A binder for this site on a cupin type-2 domain-containing protein from Burkholderiales has to cover hydrophobic side chains on the target's β-strands while accommodating the acidic and basic groups around them. The starting design is a helical minibinder of 65 residues. All structures and binding effects described here, however plausible, are computed predictions and have not been measured.

Target sequence: MTGLNERGFGAWNRIERETLTERIERQVVSGDALTMARLYLKKGAFVGTHSHPNEQLTYILEGRLLFRYGEHLEHEVEVGPGEILHLPANVPHNALCLEDAVDLDVFTPVRTDWLAPGGNRYFAGASAATSPTPVPSASR

Starting binder sequence: SEEFKRRFLKNFRRFMEEFGGYFRRNPERLREIIRDDDVFQEFFEEFGDDEEAMREFQRIYNEFM

Computed backbone of the complex, before any changes:
Amino acid sequence: MTGLNERGFGAWNRIERETLTERIERQVVSGDALTMARLYLKKGAFVGTHSHPNEQLTYILEGRLLFRYGEHLEHEVEVGPGEILHLPANVPHNALCLEDAVDLDVFTPVRTDWLAPGGNRYFAGASAATSPTPVPSASR
Amino acid sequence: SEEFKRRFLKNFRRFMEEFGGYFRRNPERLREIIRDDDVFQEFFEEFGDDEEAMREFQRIYNEFM
Repeated sequence: MTGLNERGFGAWNRIERETLTERIERQVVSGDALTMARLYLKKGAFVGTHSHPNEQLTYILEGRLLFRYGEHLEHEVEVGPGEILHLPANVPHNALCLEDAVDLDVFTPVRTDWLAPGGNRYFAGASAATSPTPVPSASR
Repeated sequence: SEEFKRRFLKNFRRFMEEFGGYFRRNPERLREIIRDDDVFQEFFEEFGDDEEAMREFQRIYNEFM
């Protein structure tokens, strides 16, 4: 289910909140070319360094996140309510939740990697720098 | 459990690897996270008397701070 009715209408309160970790929940809506995700993060939640071919705009509704980004993670910014960060395609980045937060992200193209096995491992703090390491747990 | 202990310490190491520099500049933020986070509190409740586990926790902390 895309979370939208046949006319393209929906509401976040009708979209399932998926538990990714003890500290992070996510709701996802995708169209043909865009993904919109609403993330709920507790203080101390973090997302490990990764990159993706999707261009990303991040808008913070509540709380505060620290982002590090750039080819060598050389840029660092705290993003609070009403503030926006643009992450170009393939730019490495990570994030740390400094204050309980609601984060709205928009991606193009669609985040199809979130549908693949192992595609969410960096929410558990793993770097996306690949290791050809263990198969994903069947329970995750 | 032993699986929780291992997973926690591995995740804590990755956490400090990614953000240790920030925490050195902002140590109060790390203290707030450790104080307030349910998973940290669960670890300390279960393993606070486990000398090996606490030594490893401290070793990781000291490595990055």

The predicted binding outlook for F19M is strongly negative relative to the starting design. Binder Phe19, in helix 1, rests against target Phe46, Arg68, Asn94, Ala95 and Leu96. With methionine the binder cannot be placed reliably, which suggests that a flexible hydrophobic chain is a poor substitute for the flat ring.

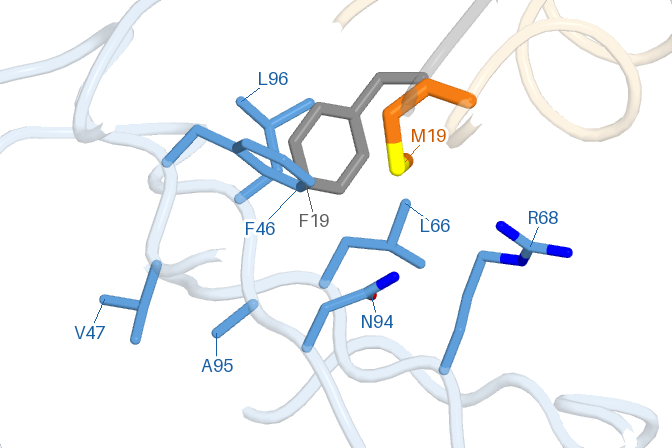
F19M is shown with the old side chain in gray, the new one in orange, and target residues including Phe46, Arg68 and Leu96 in blue. Here and below, any dashes link polar atoms that lie close in one sampled model; the text counts only contacts that most of the models share.

Under E32Y, interaction with the target is expected to be essentially unaffected. Binder Glu32, in helix 2, only grazes target Lys43, whereas Tyr32 lies against it and forms a backbone hydrogen bond. The binder shifts and its Arg29 gains a salt bridge to target Glu78, but its Ile33 packing and Asp36 salt bridge with Lys43 are lost. These changes may cancel, and the mutation is not kept.

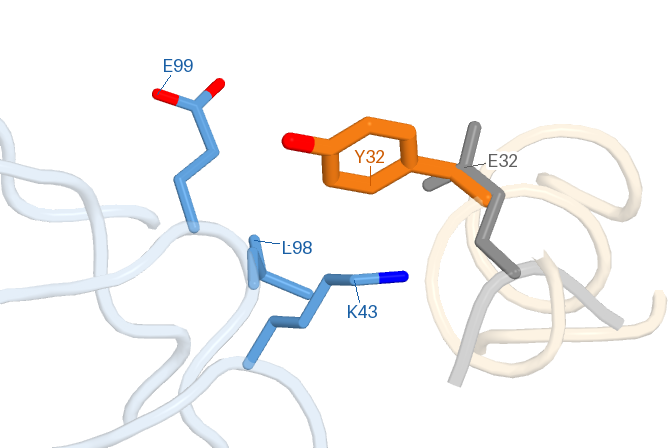
E32Y is shown with target Lys43, Leu98 and Glu99.

Evaluation of E18L predicts that it greatly hurts binding. Binder Glu18, in helix 1, hydrogen-bonds to target Thr49 and Asn94 and has a backbone hydrogen bond with Arg68. A leucine side chain cannot form such bonds, which probably explains why this candidate yields no dependable complex.

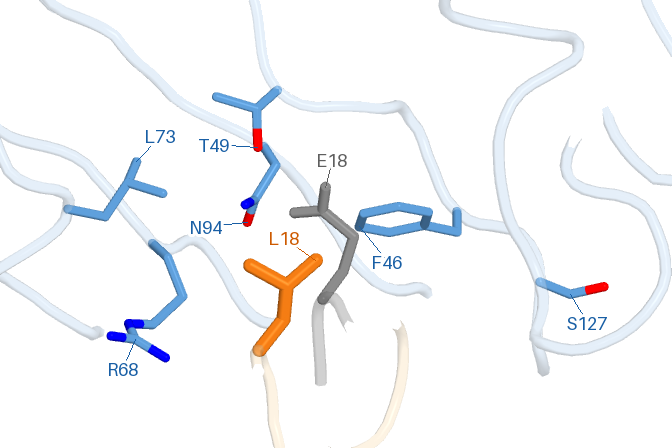
E18L is shown with target Thr49, Arg68 and Asn94.

For F19Y, the computed binding outlook is negative. Tyrosine keeps the ring of binder Phe19, yet the binding geometry becomes uncertain. The added hydroxyl may lack room or a partner among target Phe46, Ala95 and Leu96.

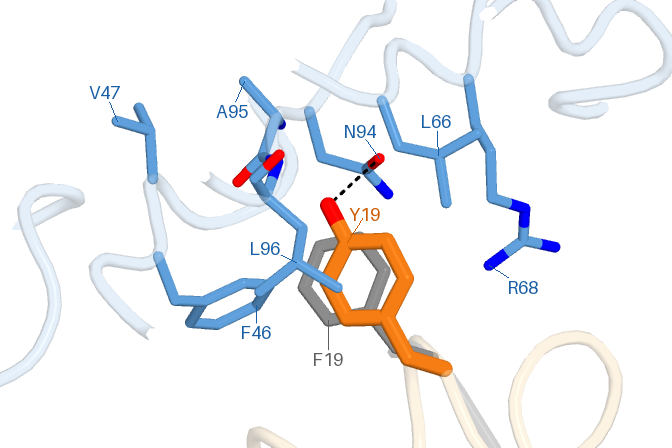
F19Y is shown with target Phe46, Asn94, Ala95 and Leu96.

With I33Q, the interaction is predicted to be strongly disfavoured. Binder Ile33, in helix 2, sits against target Lys43 and Gly44, and the glutamine candidate has no well-defined placement. A polar amide probably covers this stretch less well than a branched hydrocarbon.

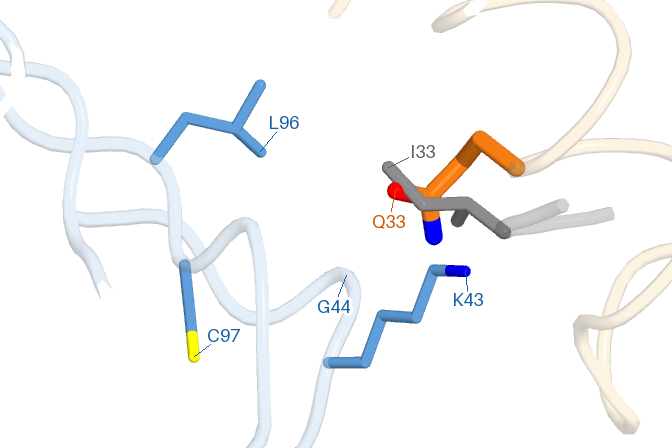
I33Q is shown with target Lys43, Gly44, Leu96 and Cys97.

When evaluated, F19W sharply reduces predicted binding. No reliable arrangement replaces the packing of binder Phe19, possibly because the indole is too large for the space between target Phe46, Arg68 and Leu96. Aromatic character alone appears insufficient.

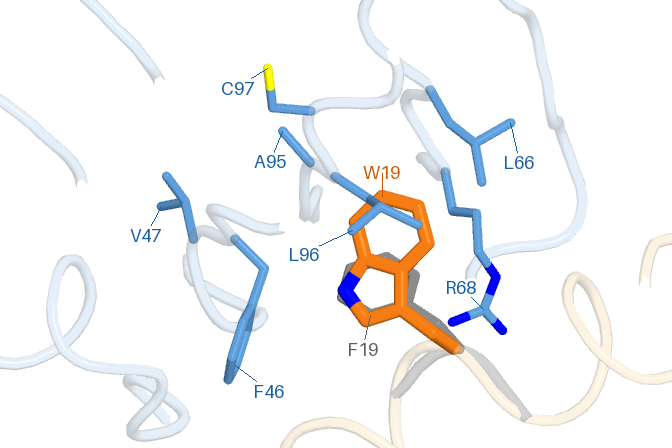
F19W is overlaid on the earlier design's pose, beside target Phe46, Arg68 and Leu96.

The modelled binding outlook for V39D is strongly positive. Binder Val39, in helix 3, touches target loop residues Glu22 and Arg23. Aspartate keeps the Arg23 contact and adds a salt bridge to it, which apparently outweighs the nearby negative charge of Glu22. Elsewhere, binder Glu18 gains packing against target Gly48, and binder Arg29 pairs with target Glu78. This candidate becomes the best design so far.

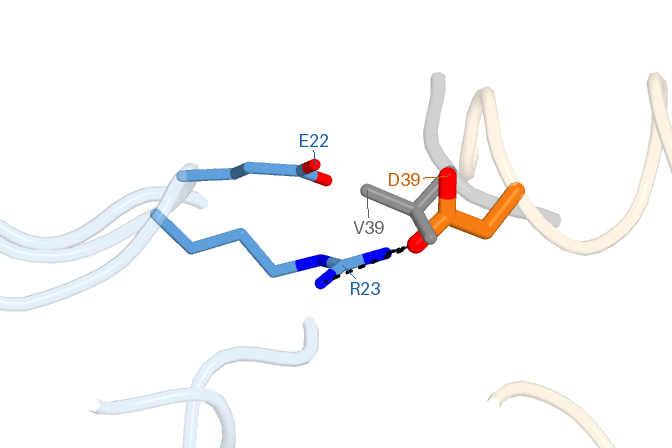
V39D is shown with target Glu22 and Arg23.

With D37L added to that design, the interaction is expected to be disfavoured. Binder Asp37, in the loop before helix 3, forms a salt bridge with target Arg23. Leucine trades it for nonpolar contact with target Arg23, Lys43 and Gly44, while the binder shifts and its Ile33 leaves Gly44. That displacement, or the loss of a polar group here, may account for the decline, and the mutation is dropped.

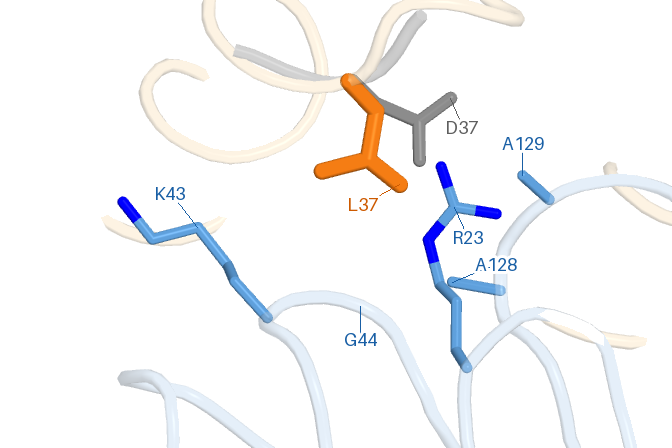
D37L is shown with the old binder overlaid on the new pose, beside target Arg23, Lys43 and Gly44.

On evaluation, M65Q neither helps nor hurts predicted binding appreciably. The binder's C-terminal residue has no persistent contact with the target in either form, and methionine stays.

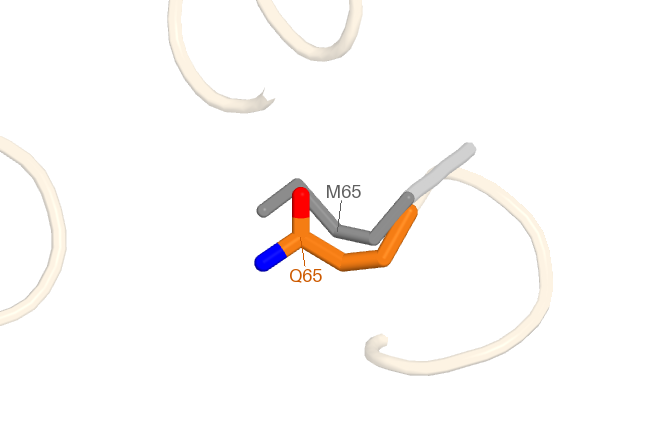
M65Q is shown with no target residue close enough to draw.

D37N has a positive predicted binding outlook. Binder residue 37 gives up its salt bridge with target Arg23 and hydrogen-bonds to the backbone of target Lys43. With binder Asp39 already paired to Arg23, a second carboxylate may be dispensable, and asparagine, unlike leucine, offers a polar bond in exchange. D37N joins V39D in the best design so far.

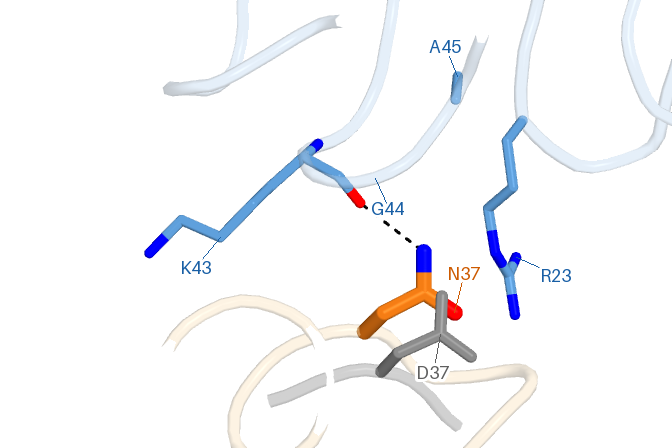
D37N is shown with target Arg23, Lys43, Gly44 and Ala45.

Under F15L, interaction with the target is predicted to be favoured. Binder Phe15, in helix 1, touches target Phe46 and Leu96, whereas leucine touches only Phe46. The contacts do not explain the gain, although a smaller side chain might let its neighbours settle more closely. F15L is carried forward with D37N and V39D.

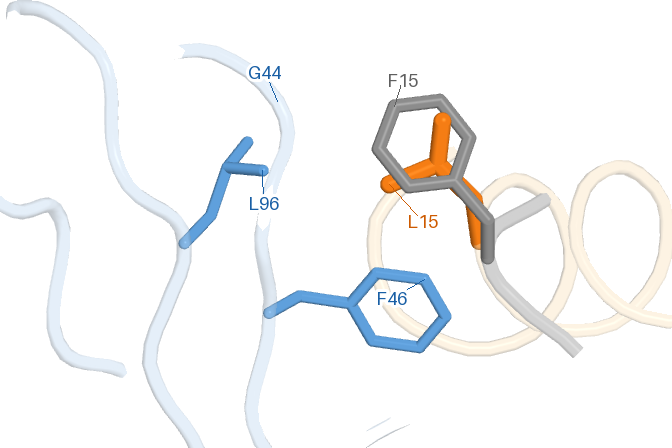
F15L is shown with target Gly44, Phe46 and Leu96.

Evaluated against this triple mutant, E42R leaves computed binding about the same. Neither glutamate nor arginine at this position in binder helix 3 engages the target consistently, and the charge reversal is not adopted.

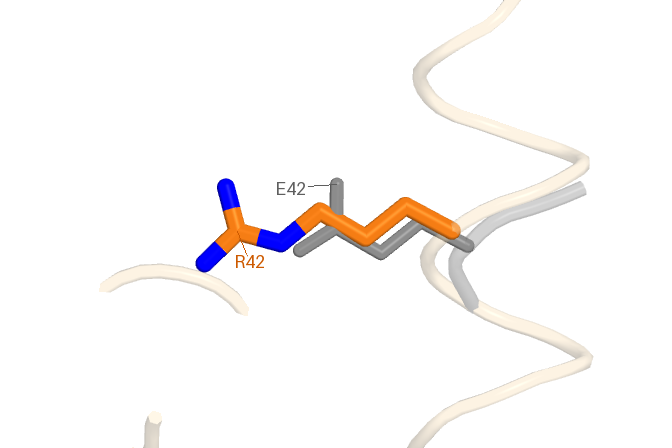
E42R is shown with no target residue within drawing range.

The expected binding outlook for I33E is strongly negative. In the best design so far, binder Ile33 reaches target Leu96 as well as Lys43 and Gly44. Glutamate could in principle pair with the lysine, but no trustworthy complex emerges. Together with I33Q, this points to a need for nonpolar packing here.

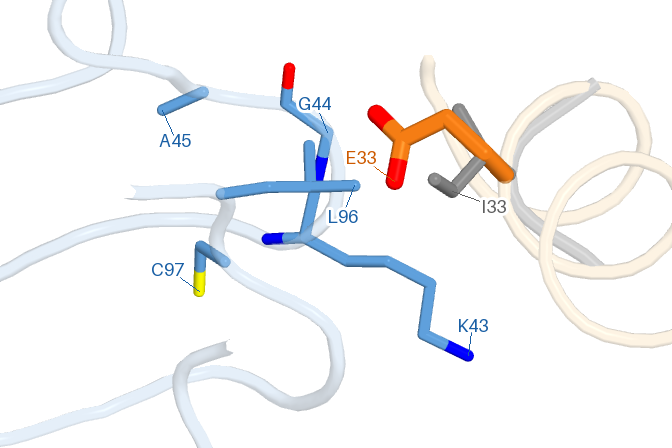
I33E is overlaid on the earlier design's pose, beside target Lys43, Gly44 and Leu96.

With Y22F, the modelled interaction is largely unaffected. Binder Tyr22, in helix 1, lies against target Leu66, Glu76 and Leu98 and hydrogen-bonds to Glu78. Phenylalanine loses that bond and contacts target Leu66, Leu96 and Leu98, while binder Arg29 loses its salt bridge to target Glu99. The added hydrophobic contact may offset the polar losses, and tyrosine is retained.

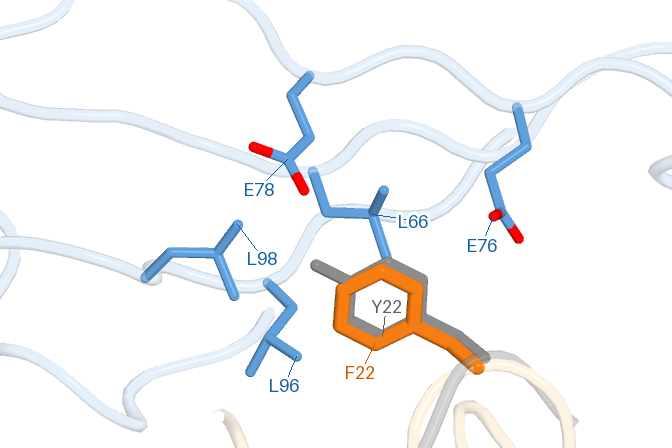
Y22F is shown with target Leu66, Glu76, Glu78, Leu96 and Leu98.

Evaluation of Y22N predicts a large loss of binding. Asparagine still touches target Leu66 and forms a hydrogen bond to Glu76, but it no longer reaches Leu98 or Glu78. The salt bridge from binder Arg29 to target Glu99 also disappears. Because Y22F loses that bridge and the Glu78 bond at no clear cost, the missing ring is the likelier cause.

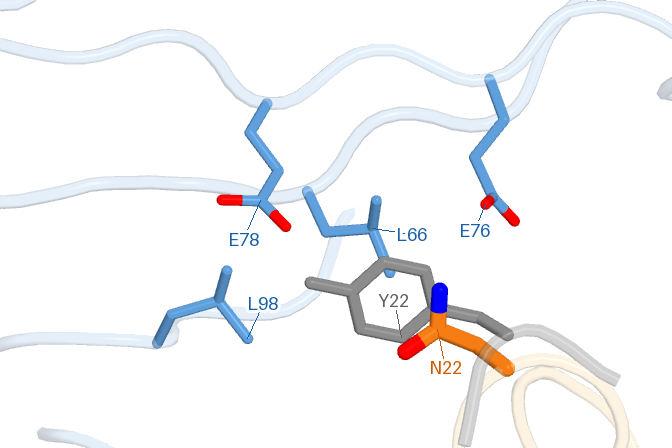
Y22N is shown with target Leu66, Glu76, Glu78 and Leu98.

For F19L, the predicted binding outlook is strongly negative. Leucine keeps contact with target Phe46, Arg68 and Leu96 but misses Leu66, Asn94 and Ala95, all of which binder Phe19 now reaches. Binder Arg14 also leaves target Phe46, and binder Glu18 gains contact with Phe46 while losing target Gly48 and its hydrogen bond to the Thr49 backbone. The phenyl ring thus seems both to fill its site and to hold its neighbours in position.

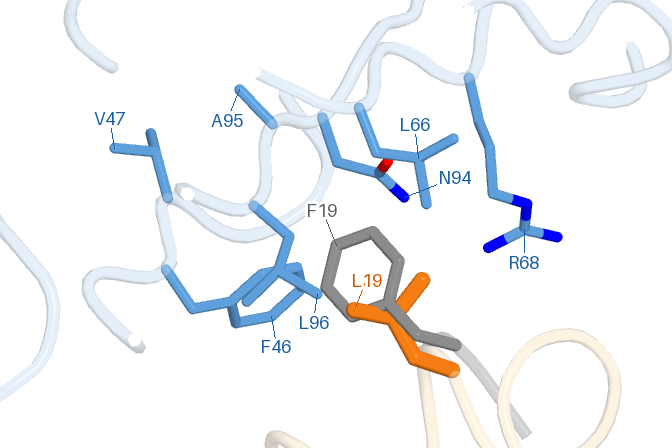
F19L is shown with target Phe46, Leu66, Arg68, Asn94, Ala95 and Leu96.

The best design overall carries F15L, D37N and V39D. It is predicted to bind far better than the starting design, and its interface is modelled with confidence.

Final binder sequence: SEEFKRRFLKNFRRLMEEFGGYFRRNPERLREIIRDNDDFQEFFEEFGDDEEAMREFQRIYNEFM

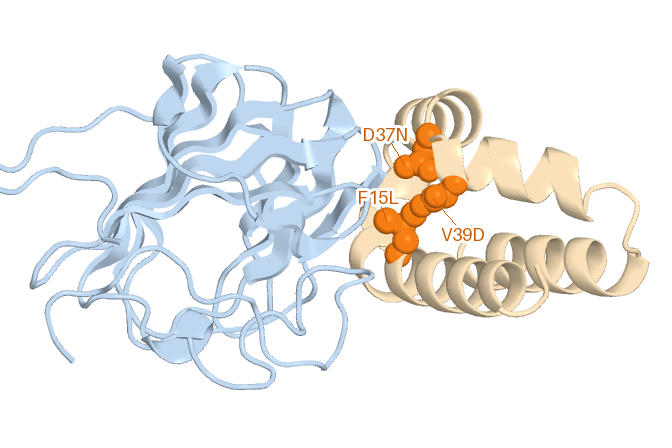
The final complex is shown with the target in pale blue, the binder in pale orange and the side chains that differ from the start as orange spheres.

The predictions favour a binder that covers the target's strands around Phe46, Leu66, Leu96 and Leu98 with closely fitted hydrophobic side chains. Binder position 19 is best served by phenylalanine, with methionine, leucine, tyrosine and tryptophan all faring worse. Position 22 accepts either a tyrosine or a phenylalanine ring, position 33 favours nonpolar isoleucine, and position 15 does better with leucine than with phenylalanine.

Around this core, the predictions favour polar groups with specific partners: binder Glu18 for target Thr49 and Asn94, binder Asn37 for the backbone of target Lys43, and binder Asp39 for target Arg23. They argue against leucine at binder positions 18 and 37, glutamine or glutamate at 33, and a short polar side chain at 22, and they show no benefit from the mutations tried at 32, 42 and 65.